Nanobody design against Chloroherpeton thalassium elongation factor P

The target is elongation factor P from Chloroherpeton thalassium: MATTSDLAKGVILRFNGNLHILEEISHHTPGNKRGFYQAKMRNLRNGRIVENKFRSGEAVEIVSTERRKHQYLYQDGLDYVMMDGDTYEQLHISNELIGEQAKFLKESMEVDLVFTTDGEIIQAEVPVFVELEVTETDPTTKDDRANSGTKPATMETGAIIQVPMFVQNGDFIRIDTRTGEYIERAKK

The starting nanobody, numbered sequentially like the target: QVQLVESGGGLAKPGGSLRLSCVATGTNSLIDLMGWYRQAPGKDRELVAEILLFNRTNYADSVKGRFTISRDDAKNAVYLQMSDLKSEDTAVYYCNIMIKEYVGGKEKPNYYWGQGTRVTVSS

Computed backbone of the complex, before any changes:
């Protein structure tokens, strides 16, 4: 059974029924030997900061995590269907869990899922780098030869990113999914 | 007042190992991102390895399989275990961290850099 002595930054705990990540923790002993731990936690579902004082020695519910490799198969409405790389079991992942990087997902890409030991999914990890085909962008004009600017391009996944003026429809490009930035033209 | 203290650099022979350490002081906050960059003479600074929450890691292709990054959140520390060292690994290695600050309910990333520790790999 975990207690307040097991609390440390980065620990995941269930507090009032919800998973939280511990962002700050400090121990206080005001005027006597007994004390409390002042905790600042982030709710993993809604991002809200919650503060709580835990009495020293109080039981706490600490949750461990495990990363498992998955393959993105296809979209089913608002859900992304993933297949476990070891068991081949399929599960539906909401767009909200993946977040803004969902726009870079293409079928067959590897997506790691972070599970609690209770089986809850707390994070979906889109590949850091992806290679995608440009399906629509403005054509390169004669005035672009010395132009270092950018233009919007629509990727095969629907994502819109800024690309150099020399990029054309049908090009494959390498993208940093953390920033949404163009890196280079990819080879076939 | 956040300060990064790097250690563990030095001389190594090809095929050898070194372990770099970086400890952040002056903060009690959870550090979201920790990492190592390097800069060889006459070259640009490049990412070597980084580690995010839940131990998500990213490595430069040139070090993948030879270097291992890890973190200890209780100590505000990040480590780079370098194995099978090569002469091209010679560089000054810099610790980098990012701490999220919440201003008006919005996340604001703050980046900090160490002063660097030299690694030399030569016969």
């Amino acid at each position: 059974m975990a207690t307040t002595s097991d609390l440390a930054k980065g620990v995941i705990l269930r507090f009032n029924g919800n998973l939280h990540i511990l962002e700050e923790i400090s121990h206080h002993t005001p005027g006597n030997k007994r004390g409390f731990y002042q905790a600042k936690m982030r709710n993993l579902r809604n991002g809200r900061i919650v503060e709580n004082k835990f009495r020293s020695g109080e039981a706490v519910e600490i949750v461990s995590t495990e990363r498992r490799k998955h393959q993105y198969l296809y979209q089913d409405g608002l859900d992304y269907v993933m297949m476990d790389g070891d068991t081949y079991e399929q599960l539906h992942i909401s767009n909200e869990l993946i977040g803004e990087q969902a726009k870079f997902l293409k079928e067959s890409m590897e997506v790691d899922l972070v599970f609690t030991t209770d089986g809850e999914i707390i994070q979906a990890e889109v590949p850091v780098f992806v290679e995608l085909e440009v399906t629509e962008t403005d054509p390169t004009t004669k005035d672009d030869r010395a132009n270092s600017g950018t233009k919007p391009a629509t990727m095969e996944t629907g994502a819109i990113i800024q690309v150099p003026m020399f990029v054309q429809n049908g090009d494959f490009i390498r993208i940093d999914t953390r920033t949404g930035e163009y890196i280079e033209r990819a080879k076939k | 007042q956040v300060q990064l203290v790097e250690s563990g650099g030095g001389l190594a022979k090809p095929g050898g190992s070194l372990r770099l350490s970086c400890v952040a002081t002056g903060t009690n906050s959870l550090i979201d991102l920790m990492g190592w960059y390097r800069q060889a003479p006459g070259k640009d600074r490049e990412l070597v390895a980084e580690i995010l929450l839940f131990n998500r890691t990213n490595y430069a292709d040139s070090v993948k399989g030879r270097f291992t990054i890890s973190r200890d959140d209780a100590k505000n520390a990040v480590y780079l275990q370098m194995s099978d060292l090569k002469s091209e690994d010679t560089a000054v290695y810099y610790c980098n961290i990012m701490i999220k600050e919440y201003v008006g309910g919005k996340e604001k990333p703050n980046y900090y850099w160490g002063q660097g520790t030299r690694v030399t790999v030569s016969s």

All structures and changes in binding described here come from computation, not experiment.

Step 1. S29N/F54W alters two loops of the nanobody. In CDR1, S29 hydrogen-bonds to target E24. In CDR2, F54 lies against target I12, I21, V114, I122 and Q123, and its backbone hydrogen-bonds to target R67. The variant underperforms the starting sequence by a wide margin in silico, with no reliable binding mode. Tryptophan may be too bulky for this hydrophobic patch, but its effect cannot be separated from that of N29.

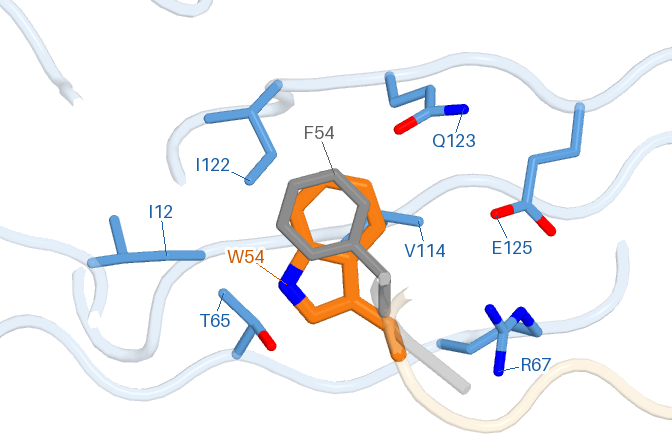
F54W near target I12, R67, V114 and Q123, with the old side chain gray, the new one orange and target residues blue. Here and below, any dashes link polar atoms that lie close in one sampled model; a bond that most other predictions lack is treated as absent in the text.

Step 2. L30F enlarges a CDR1 residue that rests on target K9, G10, I21 and E23 and shares a backbone hydrogen bond with E23. In silico, it performs about as well as the parent sequence, the best design so far, and is not kept. F30 still covers G10, I21 and E23 but loses K9 and the hydrogen bond. Nanobody Y102 picks up a contact with target G47, which may offset those losses.

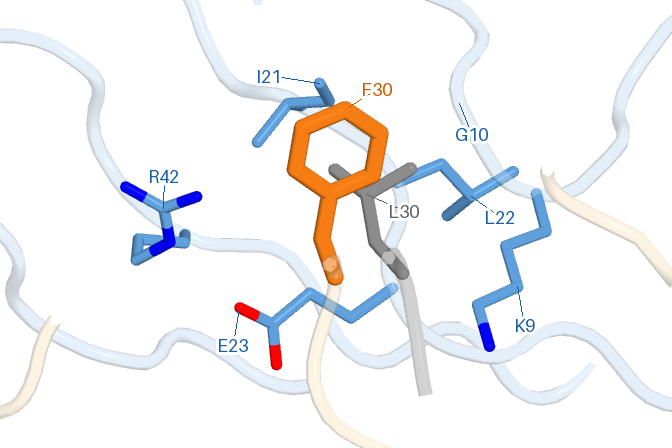
L30F beside target K9, G10, I21 and E23.

Step 3. R56S shortens a CDR2 side chain that lies along target E125 and hydrogen-bonds to the backbone of target V126. This variant underperforms in silico. S56 hydrogen-bonds to target R67 and E125 and leans on R67, while nanobody N28 and E50 gain contacts with target K9 and V128, respectively. These apparently do not make up for the arginine's reach to V126.

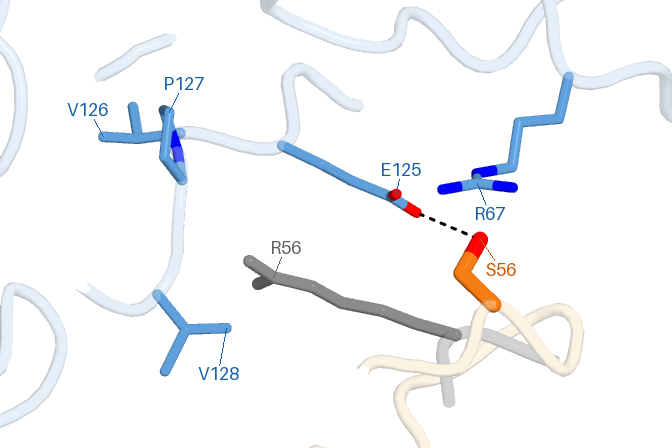
R56S with target R67, E125 and V126.

Step 4. E50Q/E107W removes two acidic side chains. E50, in CDR2, forms a salt bridge with target R178, while E107, in CDR3, only grazes target R42. The pair falls far short of the parent sequence in silico, and the complex cannot be modelled with confidence. Losing the salt bridge is a plausible cause, though the bulky tryptophan could also contribute.

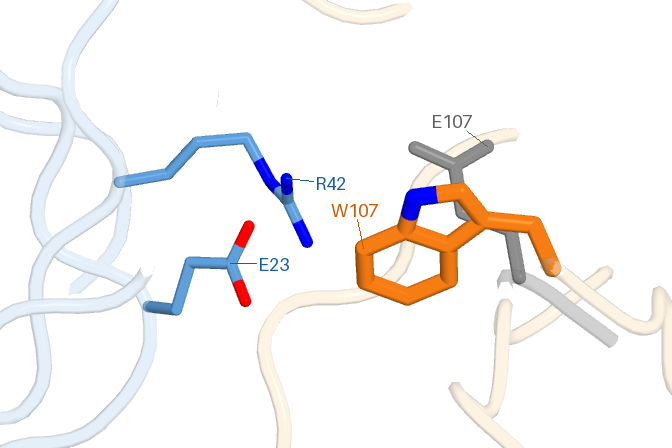
E107W, overlaid on the parent's pose, near target E23 and R42.

Step 5. E50A/N55V truncates the partner of target R178 and replaces N55, a CDR2 residue in marginal contact with target R67. It underperforms badly in silico, leaving no dependable pose. Alanine can neither reach the arginine nor balance its charge, which may explain the result, although V55 is not tested alone.

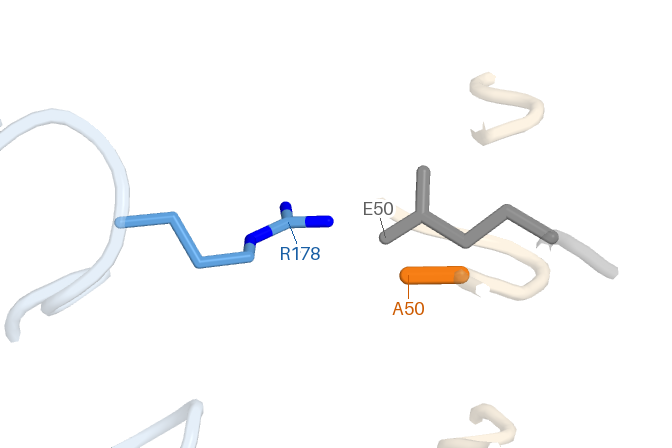
E50A and target R178.

Step 6. F54I/Y102F trims the ring on the hydrophobic patch around target I12 and removes the hydroxyl from CDR3's Y102, which hydrogen-bonds to and lies against target R42. The combination outperforms the parent sequence in silico and replaces it. I54 keeps only the I12 contact and the backbone bond to R67, and F102 has no persistent partner. Elsewhere, nanobody L53 now meets target I21, N58 meets target V128, and N28 makes a backbone hydrogen bond with target K9. A smaller residue at 54 may let its neighbours settle closer, but neither substitution can be credited individually.

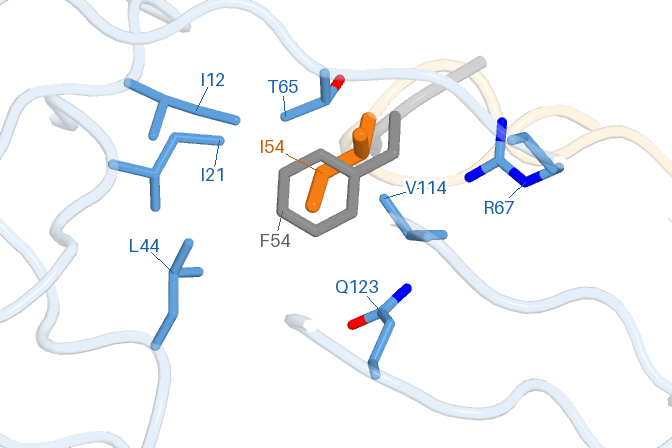
F54I among target I12, I21, R67, V114 and Q123.

Step 7. N55M puts a longer, nonpolar side chain where asparagine just brushes target R67. In silico it underperforms the new parent sequence. M55 is equally peripheral, so the contacts do not account for the drop.

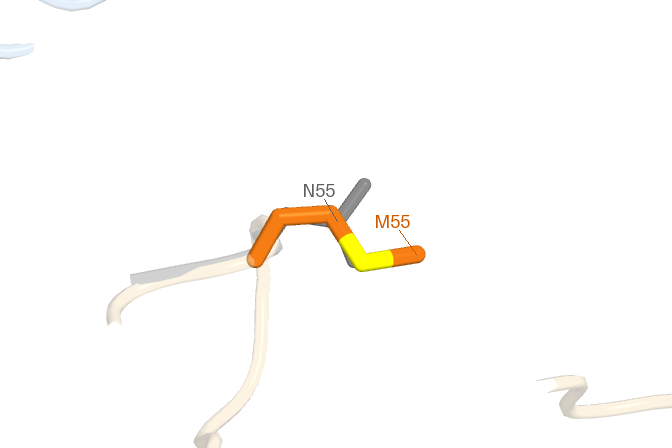
N55M, with no target residue close enough to be drawn.

Step 8. L30F is now made alongside I54 and F102, with the leucine still on target K9, G10, I21 and E23. This time it underperforms severely in silico, and no trustworthy pose emerges. A ring accommodated in step 2 may no longer fit now that nanobody L53 also lies against I21.

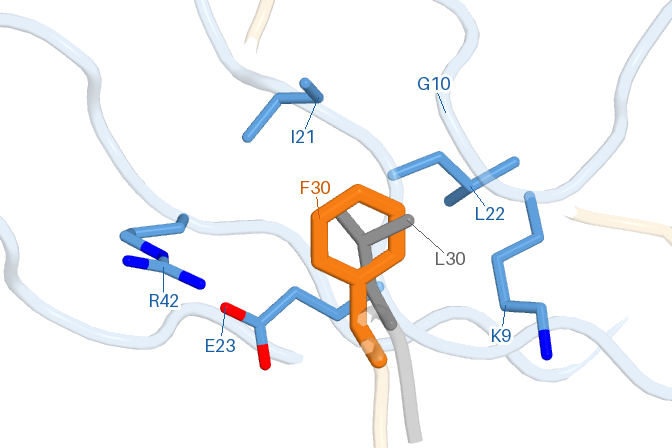
L30F, overlaid on the parent's pose, near target K9, G10, I21 and E23.

Step 9. E50Q, on its own, swaps the carboxylate paired with target R178 for an amide. The parent sequence far outperforms it in silico, and the variant has no well-defined placement on the target. Glutamine is almost the same size as glutamate, so the negative charge is probably what matters. That reading also fits steps 4 and 5.

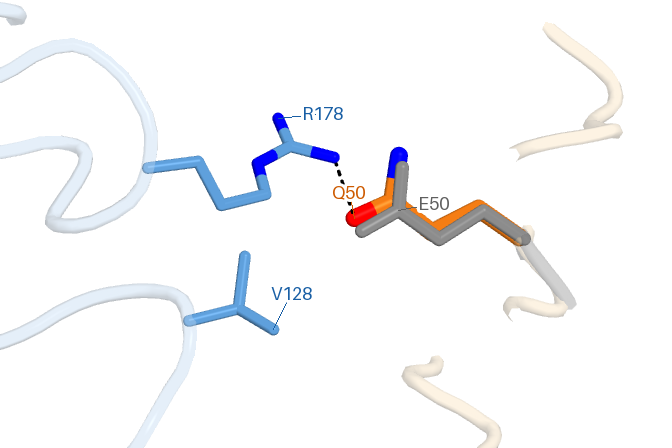
E50Q with target V128 and R178.

Step 10. S29T adds a methyl group to the serine that hydrogen-bonds to target E24. It outperforms the parent sequence in silico and is carried forward. T29 keeps the hydrogen bond and also nestles against E24. The gain likely comes from adding contact surface while preserving a hydroxyl, a good partner for a carboxylate.

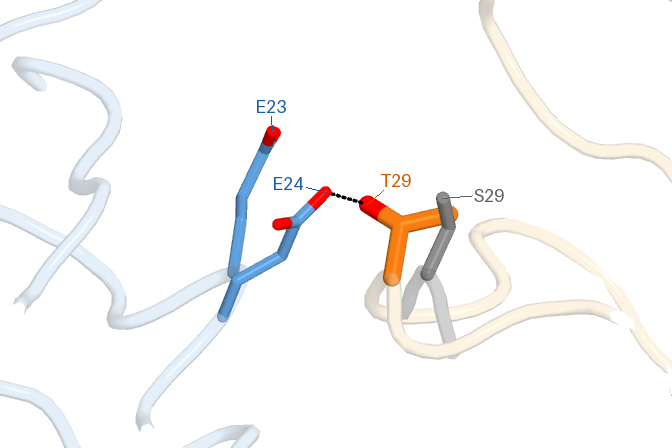
S29T beside target E23 and E24.

Step 11. R56S is made in a setting where the arginine forms a salt bridge with target E125, besides lying along it and bonding to the V126 backbone. The result is a large underperformance in silico. S56 touches target R67 and hydrogen-bonds to E125, but supplies neither the charge nor the V126 bond. Having a salt bridge to lose may be why the cost exceeds that in step 3.

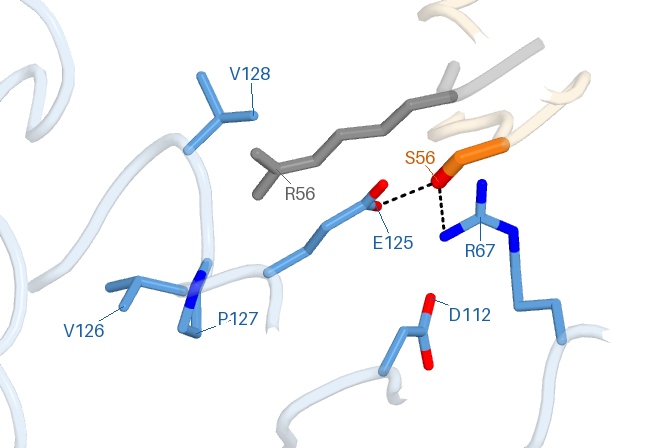
R56S near target R67, E125, V126 and P127.

Step 12. L53D introduces an acid at the CDR2 position resting on target I21. It underperforms heavily in silico, without a credible docked structure. Pressing a carboxylate against isoleucine would probably strip away its water and give up a hydrophobic contact as well.

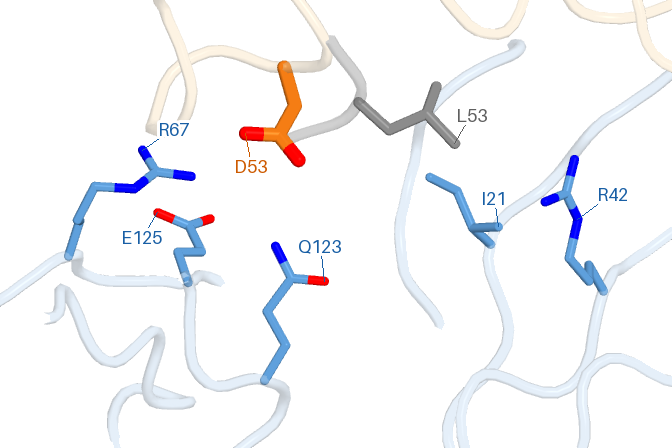
L53D, overlaid on the parent's pose, near target I21, R42, R67 and E125.

Step 13. L30F is tested next to T29, with the leucine's contacts to target K9, G10, I21 and E23 unchanged. In silico the variant again trails the parent sequence by a long way, and its binding mode is uncertain. As in step 8, the interface that contains I54 and F102 seems to leave little room for the ring.

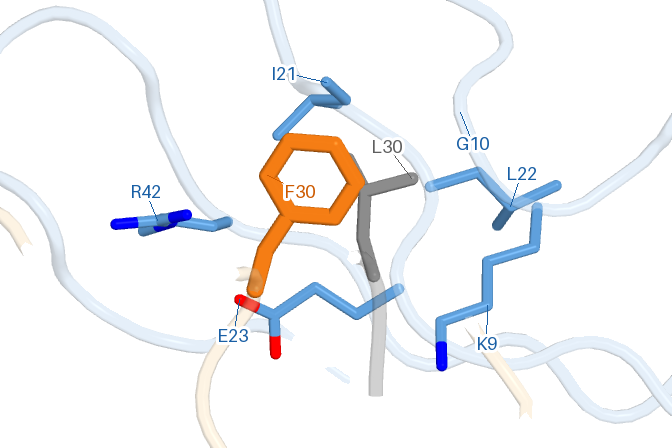
L30F with target K9, G10, I21 and E23.

Step 14. L53I changes the branching of the side chain on target I21. It roughly matches the parent sequence in silico and is not adopted. I53 maintains the contact, while the salt bridge to target R42 passes from nanobody D32 to E107. Taken with step 12, this suggests that hydrophobic character matters more here than exact shape.

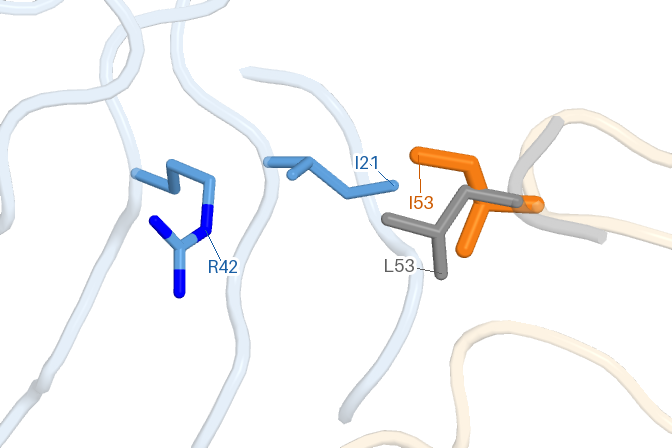
L53I near target I21 and R42.

Step 15. N28S shortens a CDR1 residue that skims target K9, E23 and E24. Performance in silico is essentially level, so N28 stays. S28 makes a backbone hydrogen bond with K9, but asparagine has shown the same bond in other models, so it probably owes little to the side chain.

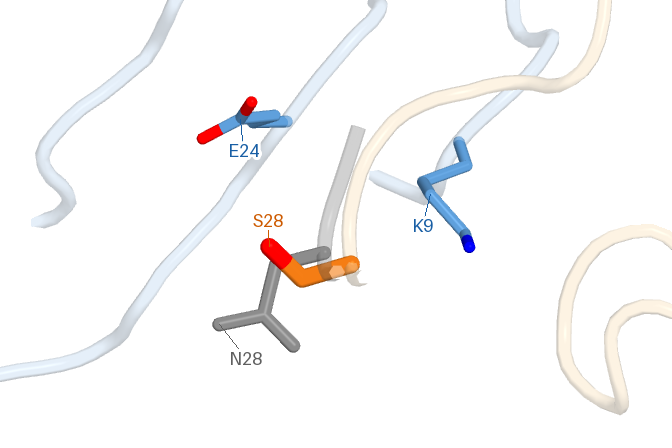
N28S with target K9 and E24.

Step 16. L52M replaces a CDR2 leucine that has no lasting contact with the target. The variant outperforms in silico and becomes the parent sequence. M52 just reaches target V128 and R178, and nanobody E107 takes over from D32 in pairing with target R42. The flexible methionine may fill the edge of the interface better, but such light contacts are a thin explanation, and the same salt bridge exchange brought no gain in step 14.

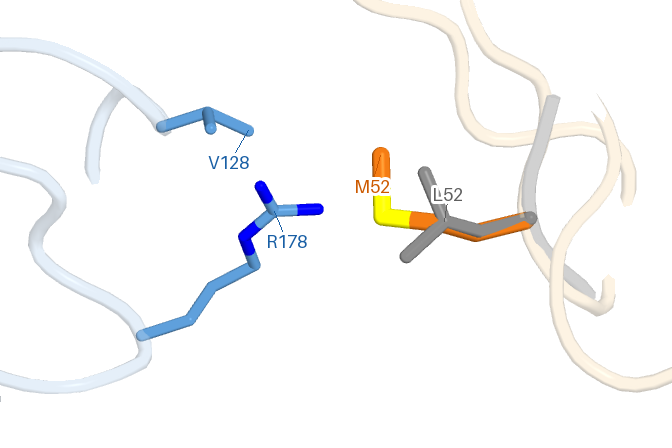
L52M near target V128 and R178.

Step 17. N55S/E107D shortens both the residue grazing target R67 and the acid now paired with target R42. It neither outperforms nor underperforms appreciably in silico, and the parent sequence stands. S55 remains marginal and D107 keeps the salt bridge, suggesting that either acid can reach the flexible arginine.

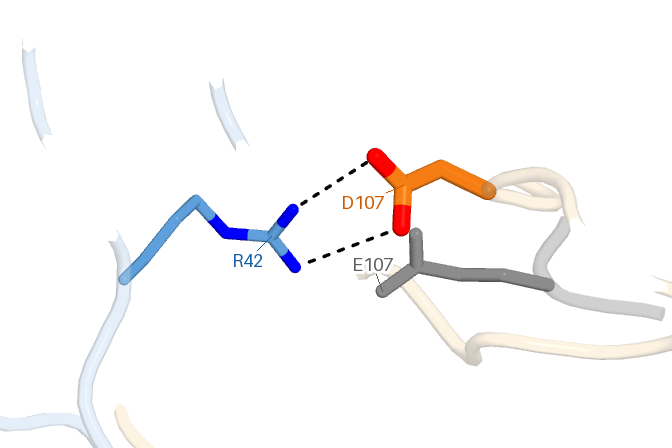
E107D and target R42.

The best design is that of step 16, which carries S29T/L52M/F54I/Y102F. It far outperforms the starting nanobody in silico, and its interface is predicted with confidence.

Its sequence: QVQLVESGGGLAKPGGSLRLSCVATGTNTLIDLMGWYRQAPGKDRELVAEIMLINRTNYADSVKGRFTISRDDAKNAVYLQMSDLKSEDTAVYYCNIMIKEFVGGKEKPNYYWGQGTRVTVSS

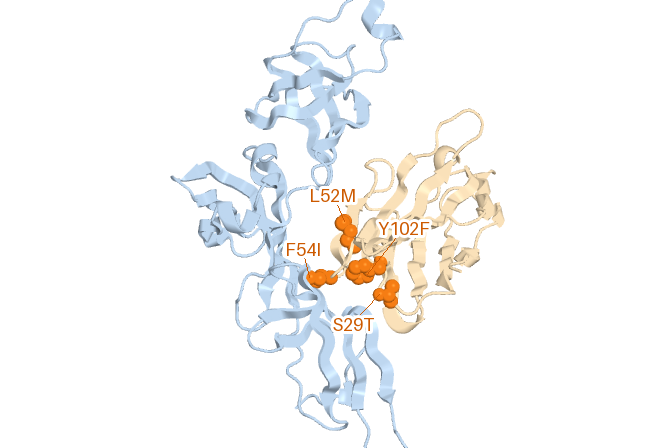
The whole final complex, with the target pale blue, the nanobody pale orange and side chains that differ from the start as orange spheres.

Against this target, the predictions favor a nanobody with compact hydrophobic side chains flanked by complementary charges. They call most clearly for an acid at position 50 to pair with target R178, and for arginine at 56 to engage target E125 and the V126 backbone. An acid at 107 pairs with target R42, though its contribution is not isolated.

On the nonpolar surface, the models favor leucine at 30 over target G10 and I21, and leucine or isoleucine at 53 on I21. Isoleucine suits position 54 against target I12, with the caveat that it arrives together with F102. Threonine at 29, bonding to and touching target E24, is preferred to serine, and methionine is preferred at 52 for less certain reasons. In the final model, nanobody L47 and N58 also cover target F129, N58 touches target V128, and framework D73 and N76 hydrogen-bond to target K9. None of these four nanobody positions is varied.

The predictions argue against neutralizing position 50, shortening 56 to serine, and placing aspartate at 53 or methionine at 55. Phenylalanine at 30 is tolerated only in the starting background, and tryptophan at 54 or 107 remains suspect, although each is tested only in a pair.